The binder covers a surface of the glycerol operon regulatory protein from Bacillales that is made up of an extended loop, the helix leading into it, a neighbouring patch of strands and several charged helical side chains. The binder is a nanobody (VHH), and it meets this surface with its framework as well as its three complementarity-determining regions (CDRs).

Target sequence: MEGTEHQQVNSTVERALILLELVSEKGEGVALAELVKEVGLPKTTIYRLLETLKSRNYVQFDPSTDKYSIGLKTLEIGVFGLHKMQIVEVASRHLRELSEITGETSFFAAYHSGETVYLYKIEGSRSISIRAELGMRRPVHCTAVGKAILSTYSREEVNRIIQEKGMARYTPNTIVDLEQLHEELRNIRKAGYAMDREEIEAGLTCYAVPIYNYTGRSVGTISLGGPASRMVENKNELTRELMEAGLRISRRLGFVPRIGSKL

Starting nanobody: EVQLLESGGGEVQPGGSLRLSCAASGFTLSRYIMHWYRQAPGKQREWVSTIDTDGRTYYASSVKGRFTISRDNAKNTLYLQMSSLRAEDTAVYYCAKDRKYRGRDYGTDYWGQGTLVTVKP

A model of the two together, with the target as the first chain:
């Protein structure tokens, strides 16, 4: 039973990270009492963890409001991370252009450990847009970015990832059958793009394409996302623009398509 | 520390009933989407049922009408009431926590150790 590795995580570290995430979610600040209620740990434990996070500037405390908020250390670390990501630097100009042309929010996402993570975002200009934040993790079986990545993998690799991560239902449209997923991936390879048909959230539709580097391997995805009705209405233009942007980014990363290949 | 501890498995005759329990610790169960999965020997793990933070429930077609997912927030415990059990329900059943907390992330991030359900042929 390989999937039952009972590796104990360091619970103190995990608790501190959860508190940091909760504080970050409350952009205007959060009181100690609220954190105690939300986490369900003793007040003294939460206070000691917050004191540690504060001592290293991961959180800050405003005595005038008695609330904790995110400290500047988180920005410092985030900027270092983004600065070292050459792929994000290359992609950002093309994503900006893509969002300007389409009016929709564009993203770059990477695959990590059986999930997708949004790493860069350009807000679209339209009045109603999707709510997605950098650093969010999403399942691979029910997102456009996840399915785009899976379409570049062998059947055996997809099966292993799904065995590890599961195929939970999030909406009535979520694909929860492995053979149906493989059929969907086959359609994605033929079409050249992936579509999230309200599969992770009702009302949300996204398109995504893989990004390739000089080795020919996929190193991430770009996507467009927004309200389902608008995304479906404009499907042909959105997918065309997305695929063209994807090809330009891949070329900038050294990708050379083989004869007969499509991107 | 996040822990999910399943119990309530065992041997049962066809047509019988069992109630599985999953005691959660290290997090408030009602704030997360929770799942039951099962895995028969030599088969892929398959999704069985989900309960979301608003109390909506979903079921795989193979168990709909026979299984009921629920939770007890005071006990921080997830349940799966299984009835009209069939031989094909024989599997190790896993409780699972989804990462979605207040709309931030999605994806199953913790699994229990599992509890075996055997439906005698």
């Amino acid at each position: 039973m390989e999937g039952t590795e009972h590796q104990q995580v360091n619970s103190t570290v995990e608790r501190a990270l959860i508190l940091l995430e909760l504080v970050s979610e409350k952009g205007e600040g959060v009181a100690l009492a609220e954190l105690v209620k939300e986490v369900g740990l003793p007040k003294t434990t939460i206070y000691r963890l917050l004191e540690t996070l504060k001592s290293r500037n991961y959180v800050q405390f405003d005595p005038s409001t008695d609330k904790y908020s995110i400290g500047l250390k988180t920005l410092e670390i985030g900027v270092f991370g983004l600065h070292k990501m050459q792929i994000v630097e290359v992609a950002s100009r093309h994503l900006r252009e893509l969002s300007e042309i389409t009016g929709e929010t564009s993203f770059f996402a990477a695959y990590h450990s059986g999930e997708t993570v949004y790493l860069y975002k350009i807000e679209g200009s339209r009045s109603i847009s999707i709510r997605a934040e950098l650093g969010m993790r999403r399942p691979v079986h029910c997102t456009a970015v996840g399915k785009a990545i899976l379409s570049t993998y062998s059947r055996e690799e997809v099966n292993r990832i799904i065995q590890e991560k599961g195929m939970a239902r999030y909406t009535p449209n979520t694909i929860v059958d492995l053979e149906q997923l493989h059929e969907e991936l086959r359609n994605i390879r033929k079409a050249g793009y992936a579509m999230d048909r309200e599969e992770i959230e009702a009302g949300l539709t996204c398109y995504a394409v893989p990004i390739y580097n000089y080795t020919g391997r996929s190193v991430g995805t770009i996507s467009l996302g927004g309200p389902a009705s608008r995304m479906v209405e404009n499907k042909n233009e959105l997918t065309r623009e997305l695929m063209e942007a994807g090809l330009r980014i891949s070329r900038r990363l050294g990708f050379v398509p083989r004869i007969g290949s499509k991107l | 520390e996040v822990q999910l501890l399943e119990s309530g498995g065992g041997e049962v005759q066809p047509g019988g009933s069992l109630r599985l329990s999953c005691a959660a610790s290290g997090f408030t169960l009602s704030r997360y989407i929770m799942h039951w999965y099962r895995q028969a020997p030599g088969k892929q793990r398959e999704w069985v049922s989900t309960i979301d933070t608003d109390g909506r429930t979903y079921y795989a077609s193979s168990v709909k009408g026979r299984f009921t997912i629920s939770r007890d927030n005071a006990k921080n415990t997830l349940y799966l009431q299984m009835s009209s059990l069939r031989a094909e329900d024989t599997a190790v059943y896993y409780c699972a926590k989804d990462r979605k907390y207040r709309g931030r992330d999605y994806g199953t991030d913790y699994w229990g150790q599992g509890t075996l359900v055997t439906v005698k042929p």

Every structure and every verdict on binding here comes from computation, not from experiment. Residues are numbered sequentially along each chain, without an antibody numbering scheme.

At the start, the nanobody's framework lies against target residues including Gln163, Gly166, Ala168 and Arg169. CDR3 spans target Arg137 to Pro139 and Tyr170, while CDR1 reaches target Glu38. Each design is made from, and compared with, the best one so far, called the reference. All mutations are in the binder.

## Design 1: D52Q

D52Q ranks higher than the starting nanobody. In CDR2, Asp52 has no stable contact with the target, whereas Gln52 hydrogen-bonds to the backbone of target Tyr170. Glutamine is longer than aspartate and can donate a hydrogen bond, which probably explains the gain. Elsewhere, binder Gln44 comes to rest against target Gln163, and binder Asp105 loses its packing with target Arg137. This design becomes the reference.

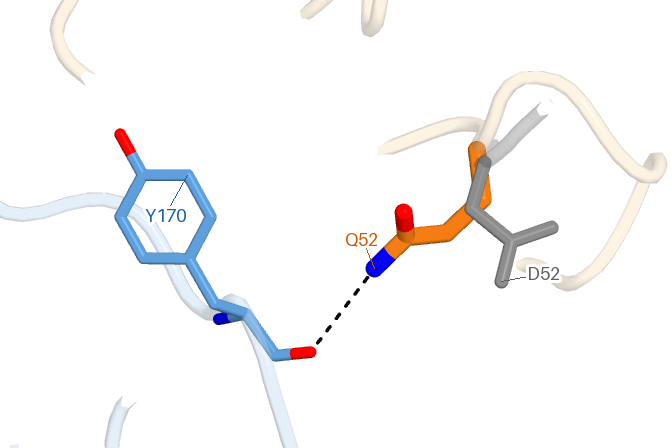
D52Q beside target Tyr170, with the old side chain in gray, the new one in orange and the target in blue. In every panel, a dashed line is a polar contact in that particular model; only those that persist from model to model count as bonds in the text.

## Design 2: H35V

H35V ranks far lower than the reference and is dropped. His35, in CDR1, sits against target Ala168, and with valine there the binder cannot be placed reliably on the target. The short, branched side chain may fail to fill the space that histidine occupies, and it has none of the ring's polarity.

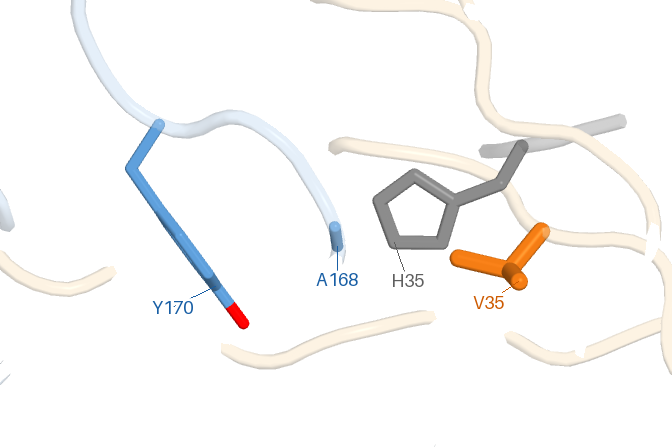
H35V with target Ala168 and Tyr170.

## Design 3: H35F

The predicted effect of H35F is strongly negative. No dependable complex emerges, so it is unclear whether phenylalanine could keep the contact with target Ala168. Since both a smaller and a larger nonpolar residue fare badly, the site may need histidine's particular size or its polar nitrogens. Binder His35 stays.

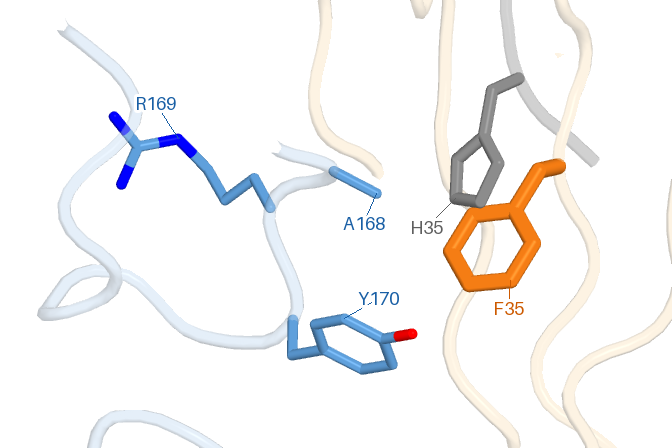
H35F with target Ala168, Arg169 and Tyr170.

## Design 4: D98W+Y101M+R104Y

D98W+Y101M+R104Y underperforms in silico by a wide margin and is set aside. In the reference CDR3, Asp98 hydrogen-bonds to and lies against target Tyr170, while Tyr101 only grazes target Glu38. Binder Arg104 forms a salt bridge with target Glu25, touches Met136 and bonds through its backbone to Arg138. The mutant's binding mode is unresolved. Removing two charged side chains that have polar partners is a plausible cause, but the three effects cannot be separated.

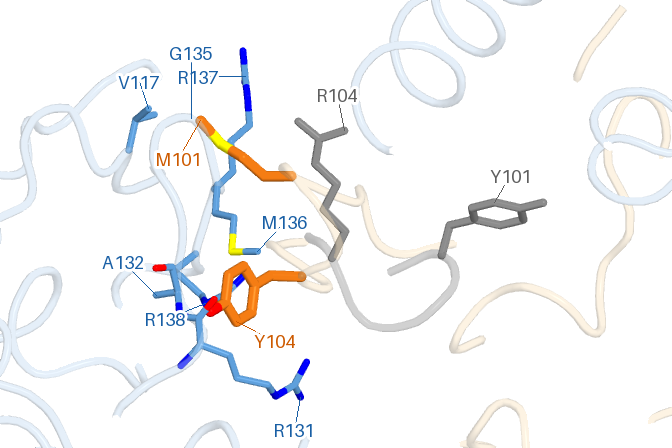
R104Y and Y101M, laid onto the reference pose, with target Val117, Arg131, Ala132 and Gly135 to Arg138.

## Design 5: T108I

With T108I, the design ranks much worse, and the reference stands. Thr108 in CDR3 makes only glancing contact with target Lys165 and Tyr170, yet isoleucine leaves the binder's position uncertain. Such light contacts do not explain so large a drop, although the threonine hydroxyl may help to shape CDR3.

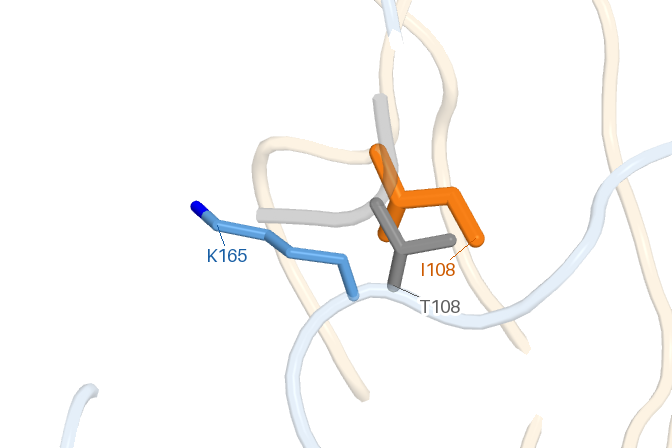
T108I beside target Lys165.

## Design 6: G107L

G107L ranks far below the reference and is not kept. The backbone of CDR3 Gly107 hydrogen-bonds to target Tyr170, while the leucine variant has no well-defined placement. Glycine allows a close approach and unusual backbone angles, and a bulky side chain could interfere with either.

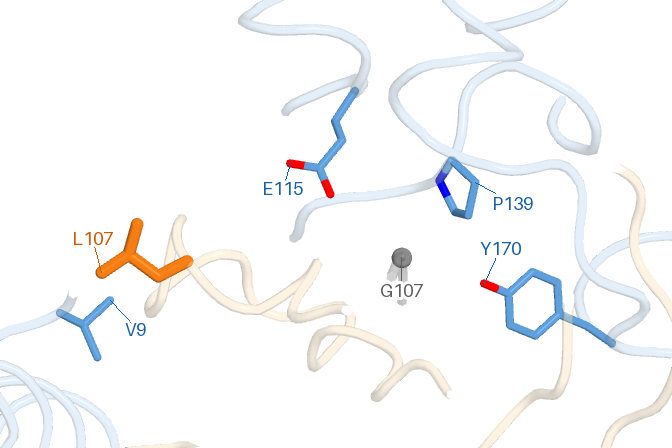
G107L, laid onto the reference pose, with target Val9, Glu115, Pro139 and Tyr170.

## Design 7: D98Y

D98Y has a large negative predicted effect. It removes the CDR3 aspartate that touches and hydrogen-bonds to target Tyr170, and the resulting model is too uncertain to show new contacts. A compact hydrogen-bond acceptor probably fits beside the target's ring better than a second aromatic group does. Binder Asp98 is retained, and its loss may also have contributed to the result of design 4.

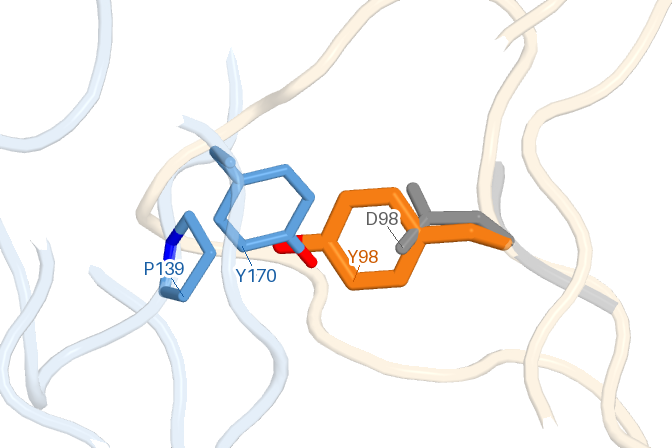
D98Y, laid onto the reference pose, with target Pro139 and Tyr170.

## Design 8: G103E+Y106R+G107S

The combination G103E+Y106R+G107S ranks much lower and is discarded. In the reference CDR3, Gly103 has no lasting target contact, and Gly107 bonds to target Tyr170. Binder Tyr106 pairs backbone to backbone with target Arg137 and nestles among Arg138, Pro139, Tyr170 and Ile200. The triple mutant yields no trustworthy complex. A cost from replacing binder Gly107 would agree with design 6, but this design isolates none of its mutations.

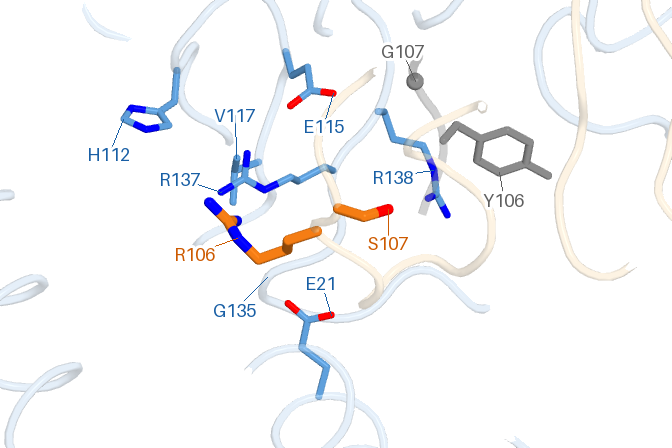
Y106R and G107S, laid onto the reference pose, with target Glu21, His112, Glu115, Val117, Gly135, Arg137 and Arg138.

## Design 9: R31T

R31T heavily underperforms the reference in silico, so the arginine stays. Arg31 in CDR1 merely brushes target Lys37 and Glu38 in the reference, and the threonine variant cannot be positioned with confidence. These contacts alone do not account for the loss. The arginine does form a salt bridge with target Glu38 in the starting complex, so its reach and charge may matter.

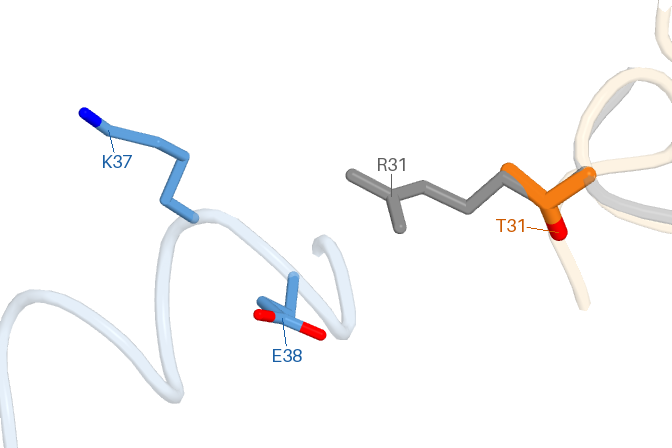
R31T, laid onto the reference pose, with target Lys37 and Glu38.

## Design 10: Y58N+R104P+Y106P

Y58N+R104P+Y106P ranks far worse and is not carried forward. In the reference, CDR2 Tyr58 leans on target Arg169, and the backbones of CDR3 Arg104 and Tyr106 hydrogen-bond to target Arg138 and Arg137, respectively. No reliable arrangement is found for the mutant. Proline restricts the backbone and lacks an amide hydrogen, so two of them could disrupt this pairing, though any of the three lost side chains may also contribute.

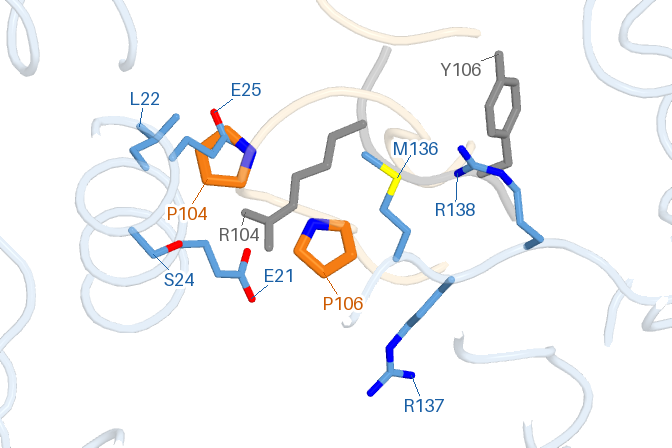
Y106P and R104P, laid onto the reference pose, with target Glu21, Leu22, Ser24, Glu25 and Met136 to Arg138.

## Design 11: R99E

For R99E, the predicted effect is sharply negative, and the reference is unchanged. Arg99 in CDR3 forms a salt bridge with target Glu115 and lies against target Arg137 despite their shared charge. With glutamate, the binding mode is uncertain. The reversal probably turns attraction to Glu115 into repulsion, which any pull toward Arg137 does not offset.

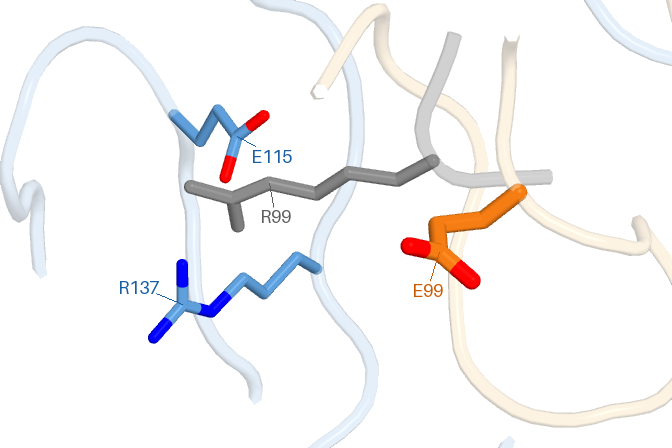
R99E with target Glu115 and Arg137.

## Design 12: Y106R

On its own, Y106R outperforms the reference in silico and is carried forward alongside D52Q. In CDR3, Arg106 keeps the tyrosine's packing against target Pro139, Tyr170 and Ile200, but loses the contact with Arg138 and the backbone bond to Arg137. Its long side chain apparently can stand in for the ring. No new contact explains the gain, though attraction to nearby target Glu201 is possible. The result suggests that the drop in design 8 involves one or both glycine mutations.

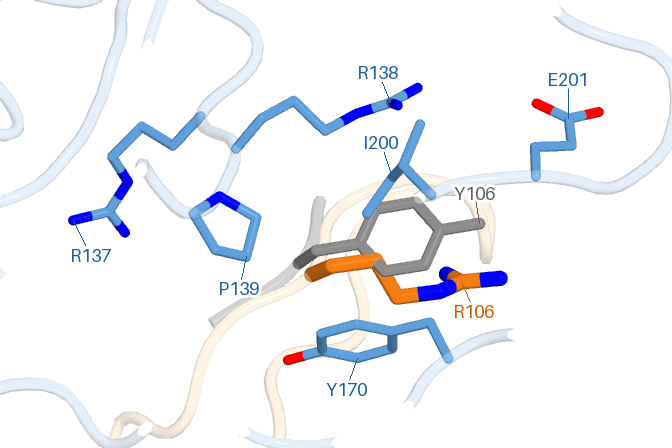
Y106R with target Arg137, Arg138, Pro139, Tyr170, Ile200 and Glu201.

## Design 13: G107I

G107I ranks far lower than the new reference and is dropped. Binder Gly107 still bonds through its backbone to target Tyr170 in that reference, and isoleucine, like leucine, leaves no convincing complex. Poor results with either tyrosine or arginine as its neighbour suggest that this position has little tolerance for a side chain.

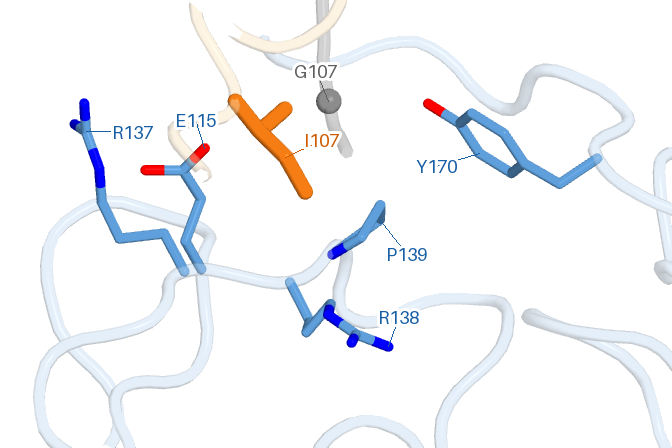
G107I, laid onto the reference pose, with target Glu115, Arg137, Arg138, Pro139 and Tyr170.

## Design 14: T57I+D105G+R106Y

T57I+D105G+R106Y ranks far better and becomes the reference. CDR2 position 57 has no persistent target contact as either threonine or isoleucine. In CDR3, Gly105 skims target Met136 and Arg137, as the aspartate does, and also Arg138. Binder Tyr106 regains the backbone bond to target Arg137 while still resting on Pro139, Tyr170 and Ile200. Elsewhere, binder Tyr58 adds contact with target Thr171, binder Arg104 gains a salt bridge with target Glu25, and binder Arg99 is no longer close to the like-charged target Lys165.

Only T57I and D105G distinguish this design from the lower-ranked design 1, so the pair appears helpful, although neither can be credited alone. One possibility is that glycine lets CDR3 settle more comfortably along the target strand.

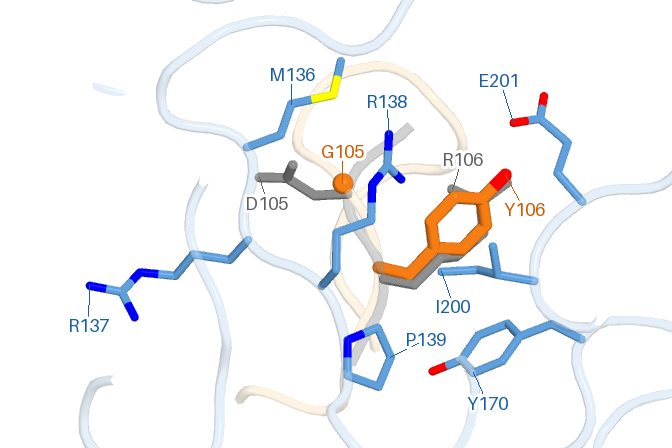
R106Y and D105G, with the old binder laid onto the new pose, beside target Met136 to Pro139, Tyr170, Ile200 and Glu201.

## Design 15: G105R

G105R underperforms substantially in silico, so the glycine remains. Of the light contacts that binder Gly105 makes with target Met136, Arg137 and Arg138, arginine keeps only the one with Arg137, and the binder shifts on the target. Binder Arg104 picks up packing with target Met136, but binder Arg31 loses its salt bridge to target Glu38. Binder Gln44 and Arg99 also stop packing against target Gln163 and Arg137, respectively. A large positive side chain beside two target arginines may displace the nanobody enough to disturb distant contacts.

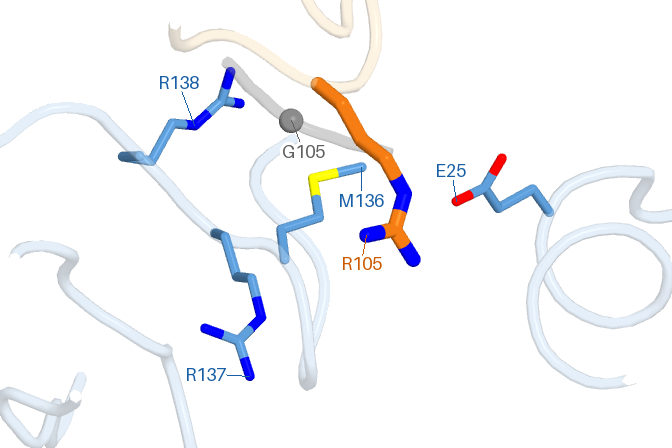
G105R with target Glu25, Met136, Arg137 and Arg138.

## Design 16: Y58E

Y58E ranks much worse than the reference and is not kept. Tyr58 in CDR2 lies across target Arg169, Tyr170 and Thr171, whereas glutamate hardly reaches Arg169. A new salt bridge between binder Arg31 and target Glu34 does not make up the difference. This part of the loop seems to favor a broad aromatic surface over a charge complementary to its arginine.

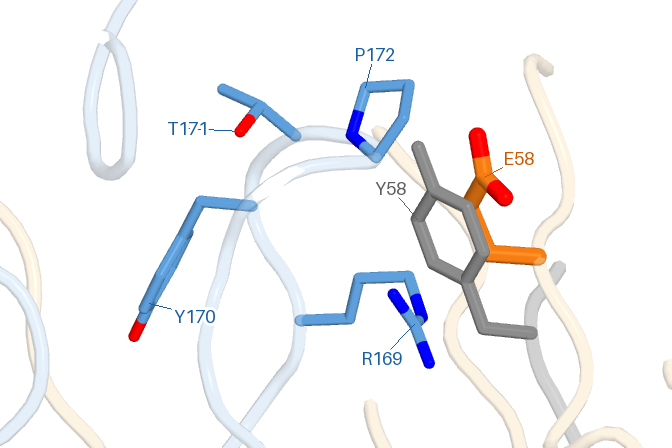
Y58E with target Arg169, Tyr170, Thr171 and Pro172.

## The highest-ranked design

Design 14 is the best of the series and ranks far higher than the start. It carries D52Q+T57I+D105G, with position 106 back at its original tyrosine. Its interface is modelled with confidence, although real binding is untested.

Final sequence: EVQLLESGGGEVQPGGSLRLSCAASGFTLSRYIMHWYRQAPGKQREWVSTIQTDGRIYYASSVKGRFTISRDNAKNTLYLQMSSLRAEDTAVYYCAKDRKYRGRGYGTDYWGQGTLVTVKP

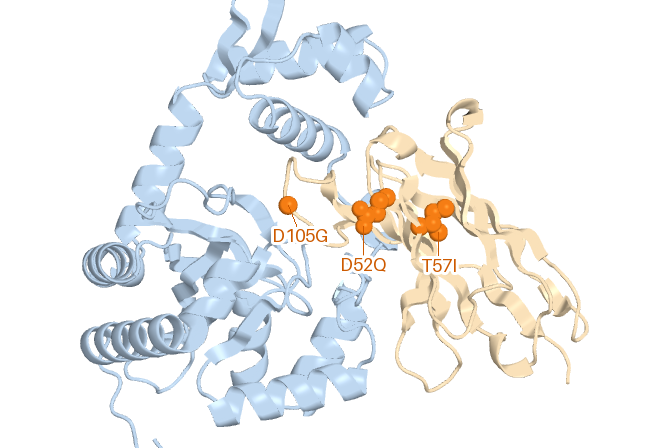
The whole final complex, with the target in pale blue, the binder in pale orange and the side chains that differ from the start as orange spheres.

## What the predictions favor

The predictions favor a binder that surrounds the target loop from Gly166 to Thr171. Target Tyr170 is the focus, with hydrogen bonds to binder Gln52, Asp98 and the backbone of Gly107. Beside it, the preferred binder residues are a histidine at 35 and an aromatic tyrosine at 58. Framework Tyr37, Gln39, Gln44, Arg45, Trp47 and Trp111 extend the interface along this loop and the preceding helix, though no mutation tests them.

Along the target strand, the best combination is a glycine at binder position 105 and a tyrosine at 106, which covers target Pro139, Tyr170 and Ile200. Arginine also covers that patch and ranks higher than tyrosine when the binder has Thr57 and Asp105. Around the edge, the favored side chains are long and positive: binder Arg31 pairs with target Glu38, binder Arg99 with target Glu115, and binder Arg104 with target Glu21 and Glu25, although Arg104 is never mutated alone.

The binder changes that the predictions argue against are nonpolar replacements at 35 or 108, large aromatics at 98, arginine at 105, glutamate at 58 or 99, a short neutral residue at 31, and giving up the glycine at 107. Prolines at 104 and 106, where CDR3 runs along the target strand, are probably best avoided as well.